The starting design was a 92-residue helical minibinder that laid its second and third helices against a head decoration protein from Fusobacterium, or possibly one domain of that protein.

Target sequence: MSKVIKPDNLIIDTGIGLVKKGVKLAAGTYKRGTAIGFVTDTYKMIGEETFTVDTLEGILAEDITVTNDEIAIIYLTGQFNLSEIIVKSGTQAKDLIPHGRKLGIFLF

Starting binder sequence: SRKRKIKRRKRKIKRRLKKIKRRFKKQVGKSSSKDVMQVLMKIMWTEALMEDVEELLKKGEESLKRAENILERMEMYLEAMEKILEKMEEES

Computed backbone of the complex, before any changes:
């Protein structure tokens, strides 16, 4: 075996494709599967103040700790397991569903 | 101005999309249904987002920042479609 396959339940299927974009997140530590919103000119976790479900932009592709200038990769399209989507406490990931559908982000 | 810059980017995207549609038409009968579906969906999403940008252009500065973000998303879709089309053209 030339590689190790790690179990990963975030992506359900690749049939619609996974379009990616590099963005600068607000400082913090984020896990793969975090829902990311865009408000004014800032990217943050959905559920932060003003980052309501309708501000959804993408799903974080890899764990990252942002202190200054790190670039995070977010999926702009794809089919993702809803149970693996991370939002801030007090927000329900299921409420992302209609907003994601318009972008090609499908949550099941 | 931000509004004029957005309109210029929108025109460039529209021209790229027209070229993509033309290339796509040549490949539809020669390519896998998966690739055809991926490109078709991205064309549809890009066209819907174009309408969103036009609506946001009628509003204030905060809406223009959102419109710029949408333009960037559309450019990423165009790039993805171009990569798929290159694959389809090589296979034909």
């Amino acid at each position: 075996m030339s590689k190790v396959i790690k179990p990963d339940n975030l992506i359900i299927d690749t049939g619609i494709g996974l379009v990616k974009k590099g963005v600068k997140l607000a400082a913090g530590t984020y896990k793969r599967g975090t829902a990311i919103g865009f408000v004014t000119d800032t990217y943050k976790m959905i559920g932060e103040e003003t980052f309501t479900v309708d501000t959804l932009e993408g799903i974080l592709a890899e764990d990252i700790t942002v202190t200054n200038d790190e670039i995070a990769i977010i999926y702009l399209t794809g089919q993702f397991n809803l149970s693996e989507i991370i939002v801030k406490s007090g927000t329900q990931a299921k409420d992302l569903i209609p907003h994601g559908r318009k972008l090609g982000i499908f949550l099941f | 101005s931000r509004k004029r810059k957005i309109k210029r980017r929108k025109r460039k995207i529209k021209r790229r999309l027209k070229k993509i549609k033309r290339r796509f038409k040549k490949q539809v009968g020669k390519s896998s249904s998966k690739d055809v579906m991926q490109v078709l969906m991205k064309i549809m999403w890009t066209e819907a987002l174009m309408e969103d940008v036009e609506e946001l252009l009628k509003k204030g500065e905060e809406s223009l920042k959102r419109a710029e973000n949408i333009l960037e998303r559309m450019e990423m879709y165009l790039e993805a479609m171009e990569k798929i089309l290159e694959k389809m053209e090589e296979e034909s």

From the binder's second helix, Q38, M41, K42 and W45 gathered around target I16, with W45 also reaching target T77, G104 and F106. The third helix ran from target T40 and F38 across strand residues including K21, L76 and T77. The structures and binding effects described here are plausible, but all were computed and none measured. Each round altered the incumbent, the best design up to that point.

The first round tested E62G+R73Y. Binder E62 only grazed target T40, whereas R73 formed a salt bridge with target E57, hydrogen-bonded to the backbone of E57 and L76, and packed against L76 and L103. The variant was predicted to bind far less avidly than the incumbent, and no reliable pose emerged. Tyrosine lacks arginine's charge and its array of hydrogen-bond donors, a likely cause, although glycine may also have loosened the helix.

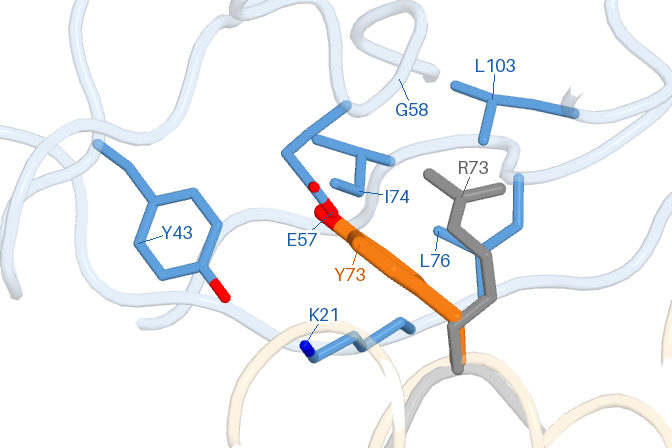
R73Y overlaid on the earlier pose near target E57, L76 and L103, with the old side chain gray, the new one orange and target residues blue. The close-ups each come from a single predicted structure, whose polar contacts are dashed; some don't hold up in repeat predictions, and the text doesn't count them.

Round 2 introduced M41P+M76A. Binder M41 lay against target I16 and F106, and M76 against target L76. When the pair was modeled, the complex was severely destabilized, leaving the binder's position uncertain. Proline tends to disrupt a helix from within and alanine offers little packing surface, so either could have been responsible.

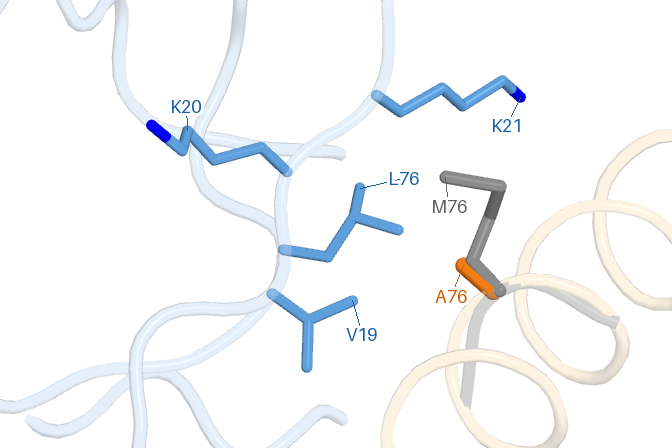
M76A overlaid on the earlier pose, with target V19, K20, K21 and L76.

Round 3 combined M41Q+R73E, replacing the methionine on target I16 and F106 and the arginine paired with target E57. The predicted effect on binding was strongly negative, with no dependable placement. Glutamate would have faced a like charge on target E57, while glutamine brought a polar amide to a hydrophobic patch.

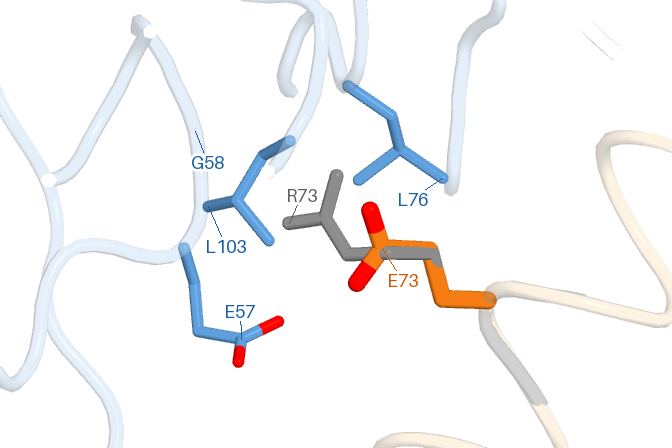
R73E overlaid on the earlier pose, with target E57, G58, L76 and L103.

In round 4, R73L+Y77M changed the same arginine along with binder Y77, which packed on target V19 and T77 and hydrogen-bonded to the backbone of L103. The computed affinity trailed the incumbent's by a wide margin, and the pose was unresolved. Both replacements could pack, but neither could reproduce the polar bonds, which suggested that hydrophobic bulk alone was insufficient here.

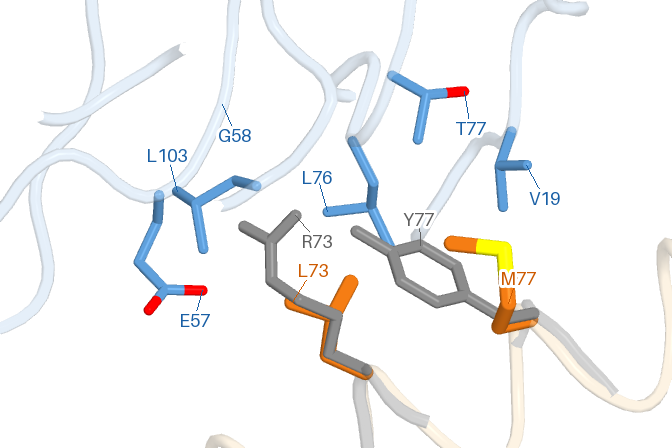
R73L+Y77M overlaid on the earlier pose, with target V19, E57, L76, T77 and L103.

Round 5 tried K34E+W45M. Binder K34 brushed target T14 and G15, while W45 spread over target I16, T77, G104 and F106. This binder was expected to bind less avidly than the incumbent and could not be placed with confidence. Flexible methionine was probably a poor stand-in for the broad indole ring, though the charge reversal was not tested separately.

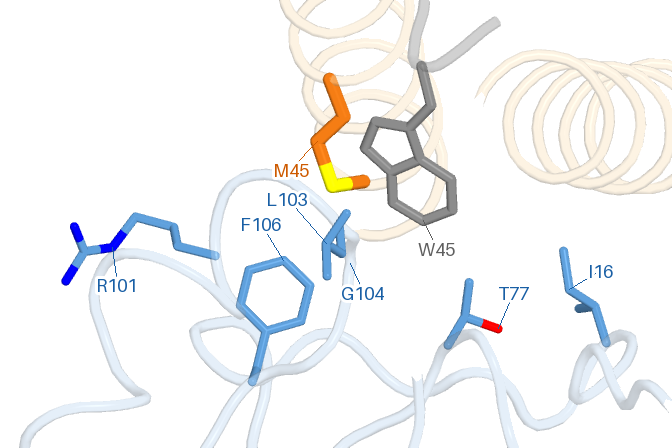
W45M with target I16, T77, G104 and F106.

Round 6 brought M37F+N69V. Binder M37 had no persistent contact, and N69 packed against target F38 while hydrogen-bonding to Y43. In the model the complex was stabilized, and this variant became the incumbent. V69 gave up the hydrogen bond but stayed on target F38, and F37 lightly touched target I16. Binder M41 left I16, and K65 shifted from target T40 to D41. A nonpolar side chain may have suited the aromatic F38 better than an amide, but the credit could not be divided between the substitutions.

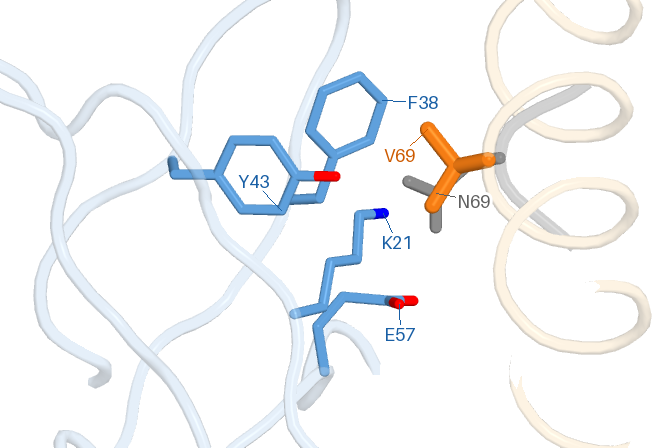
N69V with target K21, F38, Y43 and E57.

Round 7 applied V69G+E72R to that design. Binder V69 rested on target F38, and E72 packed against target K21 and formed a salt bridge with it. The modeled effect on binding was sharply negative, and no trustworthy pose was found. Glycine left no side chain to cover the ring, and arginine would likely have repelled the lysine.

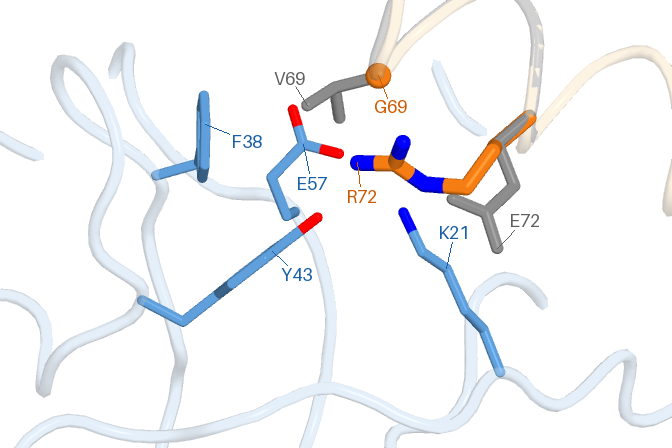
V69G+E72R overlaid on the earlier pose, with target K21, F38, Y43 and E57.

Round 8, E72W+R73Y, put aromatic rings in place of the binder residues that paired with target K21 and E57. The predicted affinity fell far short of the incumbent's, without a settled binding position. Neither ring could form a salt bridge, so the loss of charge complementarity was a reasonable explanation, perhaps compounded by crowding.

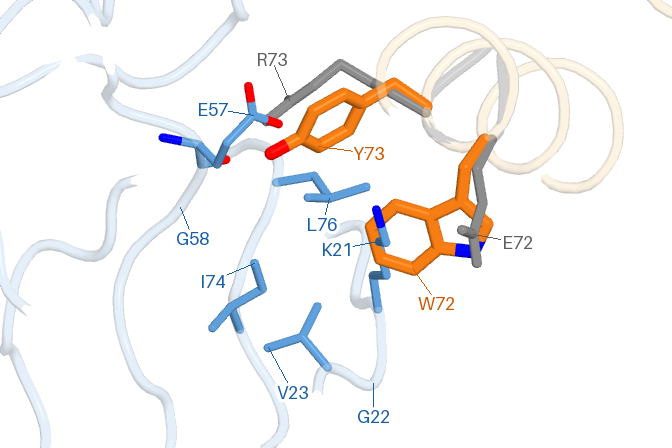
E72W+R73Y overlaid on the earlier pose, with target K21, E57 and L76.

Round 9 examined Q38E+W45V. In the incumbent, binder Q38 hydrogen-bonded to the backbone of target G15 and packed on G15 and I16, while W45 covered target T77, G104 and F106. The variant was expected to bind much less avidly, and its pose was indeterminate. Valine has a fraction of tryptophan's reach, and glutamate cannot donate a hydrogen bond as glutamine does. Both changes may have mattered.

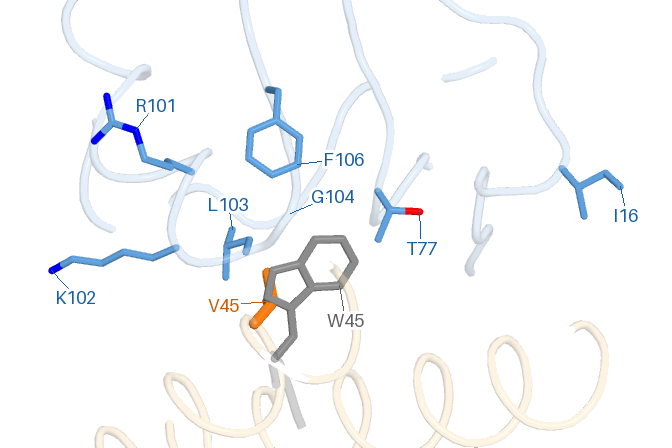
W45V with target I16, T77, L103, G104 and F106.

Round 10 paired K65R+E72N. Both original residues made salt bridges, binder K65 with target D41 and E72 with target K21. When these substitutions were modeled, the complex was greatly destabilized and had no reliable geometry. Arginine preserved the positive charge, so suspicion fell mainly on the shorter, neutral asparagine, though this remained an inference.

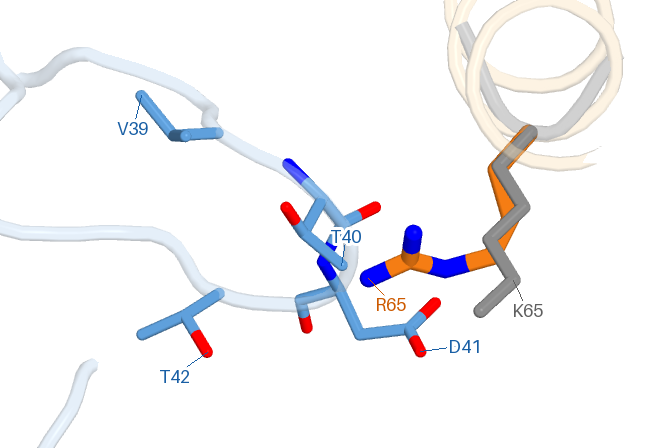
K65R overlaid on the earlier pose, with target V39, T40, D41 and T42.

Round 11 made the substitutions V69L+M76I, at the binder residues lying on target F38 and L76, respectively. The computed effect on binding was heavily negative, and the binder found no convincing position. Both sites remained hydrophobic, so a mismatch of shape was possible, but the contacts did not explain so large a loss.

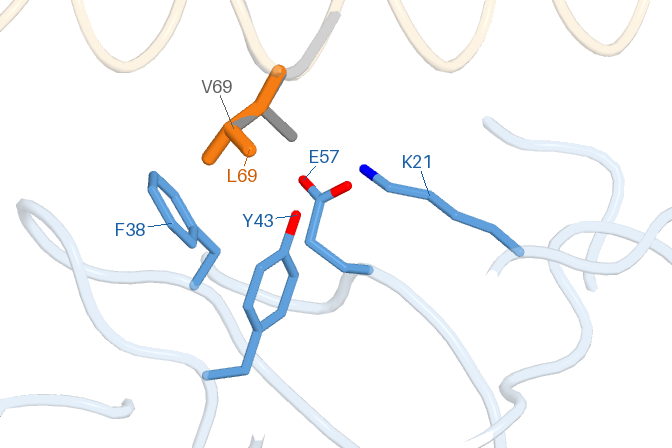
V69L overlaid on the earlier pose, with target K21, F38, Y43 and E57.

Round 12 tested K65P+M76I, replacing the lysine paired with target D41 and the methionine on target L76. The predicted affinity exceeded that of the incumbent, and both substitutions were carried forward. P65 packed on target F38, and I76 touched target K21 as well as L76. Binder V69 gained target E57 and Y77 gained target L76, while K42 and E62 lost hydrogen bonds and Q38 lost its packing on target G15. Added nonpolar packing apparently outweighed the lost polar bonds, and proline may have been tolerated because it lay early in its helix. Since I76 was acceptable here, V69L became the likelier culprit in round 11.

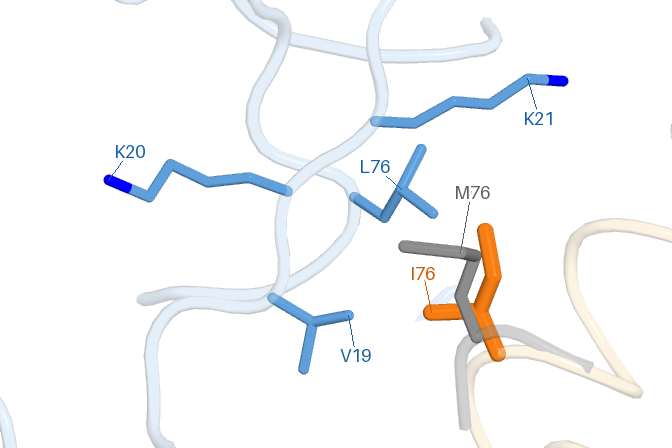
M76I with target V19, K20, K21 and L76.

Round 13 introduced W45V+I70L. Binder W45 now packed against target T77, L103, G104 and F106, and I70 had no lasting contact. The variant was predicted to bind less avidly than the incumbent. V45 retained target L103 and G104 but lost T77 and F106, and L70 merely skimmed target E57. As in the other rounds that replaced the tryptophan, a smaller side chain seemed unable to span this patch.

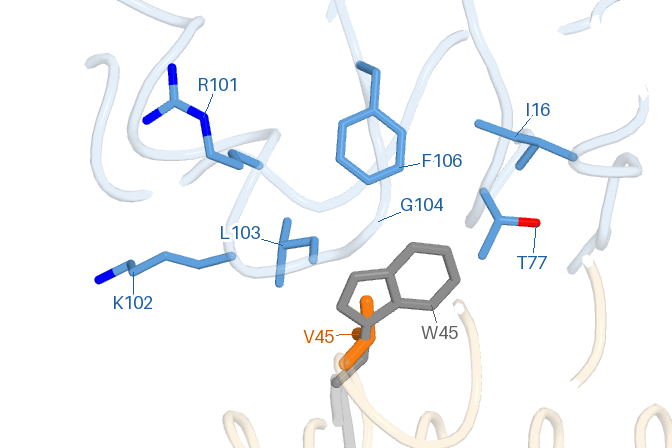
W45V with target T77, L103, G104 and F106.

Round 14 combined K42F+D52E. Binder K42 made only glancing contact with target I16 and V19, and D52 formed a salt bridge with target K102. Modeling showed a greatly stabilized complex, and the variant became the incumbent. F42 packed on target V19, as did binder I76, while E52 kept no regular contact and V69 lost target E57. A phenyl ring covering the hydrophobic valine was the most plausible source of the gain, although neither substitution was tested alone.

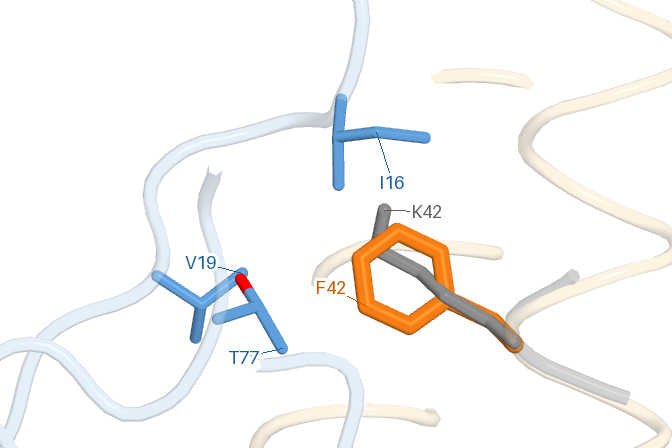
K42F with target I16, V19 and T77.

Round 15 tried I76M+Y77R. Binder I76 lay across target V19, K21 and L76, while Y77 packed on target L76 and T77 and bonded to the backbone of L103. The predicted effect on binding was strongly negative, with no credible pose. Methionine had served at position 76 in earlier designs, which pointed toward the arginine, a flexible, charged group replacing a ring on a largely nonpolar surface.

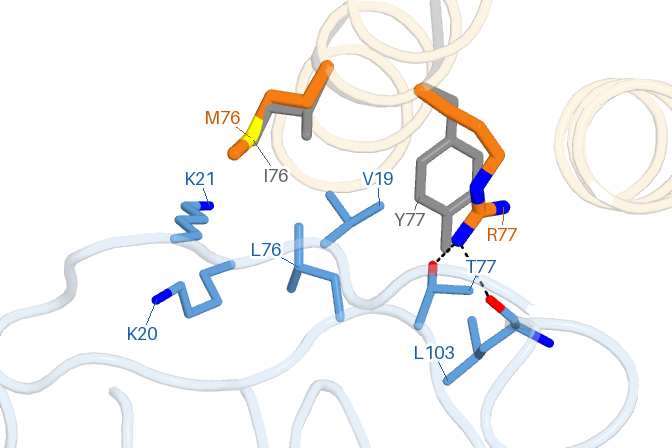
I76M+Y77R with target V19, K21, L76, T77 and L103.

Round 16 applied G29E+Y77M. Binder G29, in the first helix, had no steady contact, and Y77 sat on target L76 and T77 with its hydrogen bond to L103. The computed affinity trailed that of the incumbent. E29 stayed clear of the target, and M77 only brushed target T77. Binder W45 traded target T77 and L103 for I16. Binder R73 picked up a bond to the target L103 backbone and V69 regained target E57, but these apparently did not make up for the missing ring.

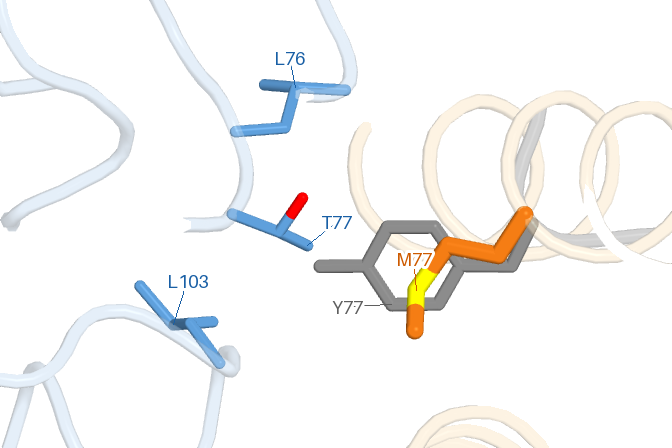
Y77M with target L76, T77 and L103.

Round 17 examined R4M+T46V, at two binder positions without sustained target contact. The variant was expected to bind about as avidly as the incumbent, which was retained. Neither new side chain engaged the target, the probable reason that so little changed.

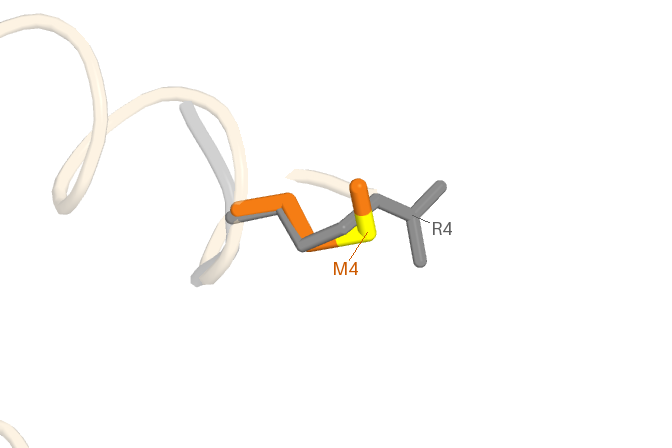
R4M, with no target residue close enough to be drawn.

Round 18 paired A48G+Y77M. Binder A48 made no regular contact, while Y77 again held target L76, T77 and L103. When the pair was modeled, the complex was destabilized. G48 stayed out of contact, M77 scarcely reached target T77, and binder W45 lost target L103. Binder R66 and V69 gained contacts with target E57, and R73 bonded to the L103 backbone. Glycine may have weakened the helix, but a similar decline in round 16 implicated the loss of tyrosine.

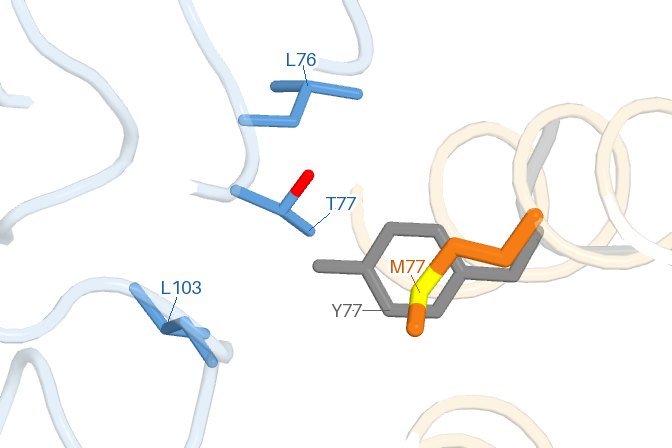
Y77M beside target L76, T77 and L103.

The best design overall was that of round 14, carrying M37F+K42F+D52E+K65P+N69V+M76I. It had a confidently modeled interface and was predicted to bind far better than the starting design.

Final binder sequence: SRKRKIKRRKRKIKRRLKKIKRRFKKQVGKSSSKDVFQVLMFIMWTEALMEEVEELLKKGEESLPRAEVILERMEIYLEAMEKILEKMEEES

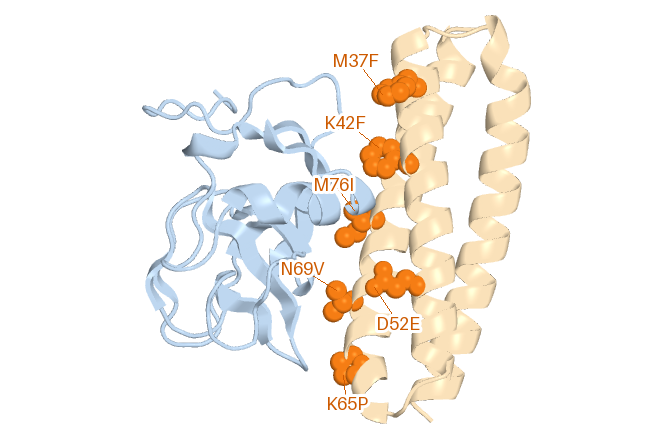
The whole final complex, with the target pale blue, the binder pale orange and side chains that differ from the start as orange spheres.

For this target, the predictions favored hydrophobic packing arranged around a few polar anchors. On the binder's second helix, that meant a broad tryptophan at 45 over target T77, L103, G104 and F106, phenylalanines at 42 and 37 against target V19 and I16, and a hydrogen-bonding glutamine at 38 for the backbone of target G15. On the third helix, compact nonpolar residues at 65 and 69 covered target F38, and isoleucine at 76 spanned target V19, K21 and L76. The anchors were glutamate at 72 for target K21, arginine at 73 for target E57 and the nearby backbone, and tyrosine at 77, which combined packing with a bond to the backbone of target L103. The salt bridges to target D41 and K102 appeared dispensable.

Because substitutions always came in pairs, these individual preferences were inferred. The predictions argued against removing or reversing the charges at binder positions 72 and 73, replacing the rings at 45 and 77, placing proline in mid-helix, or using glycine or leucine at 69.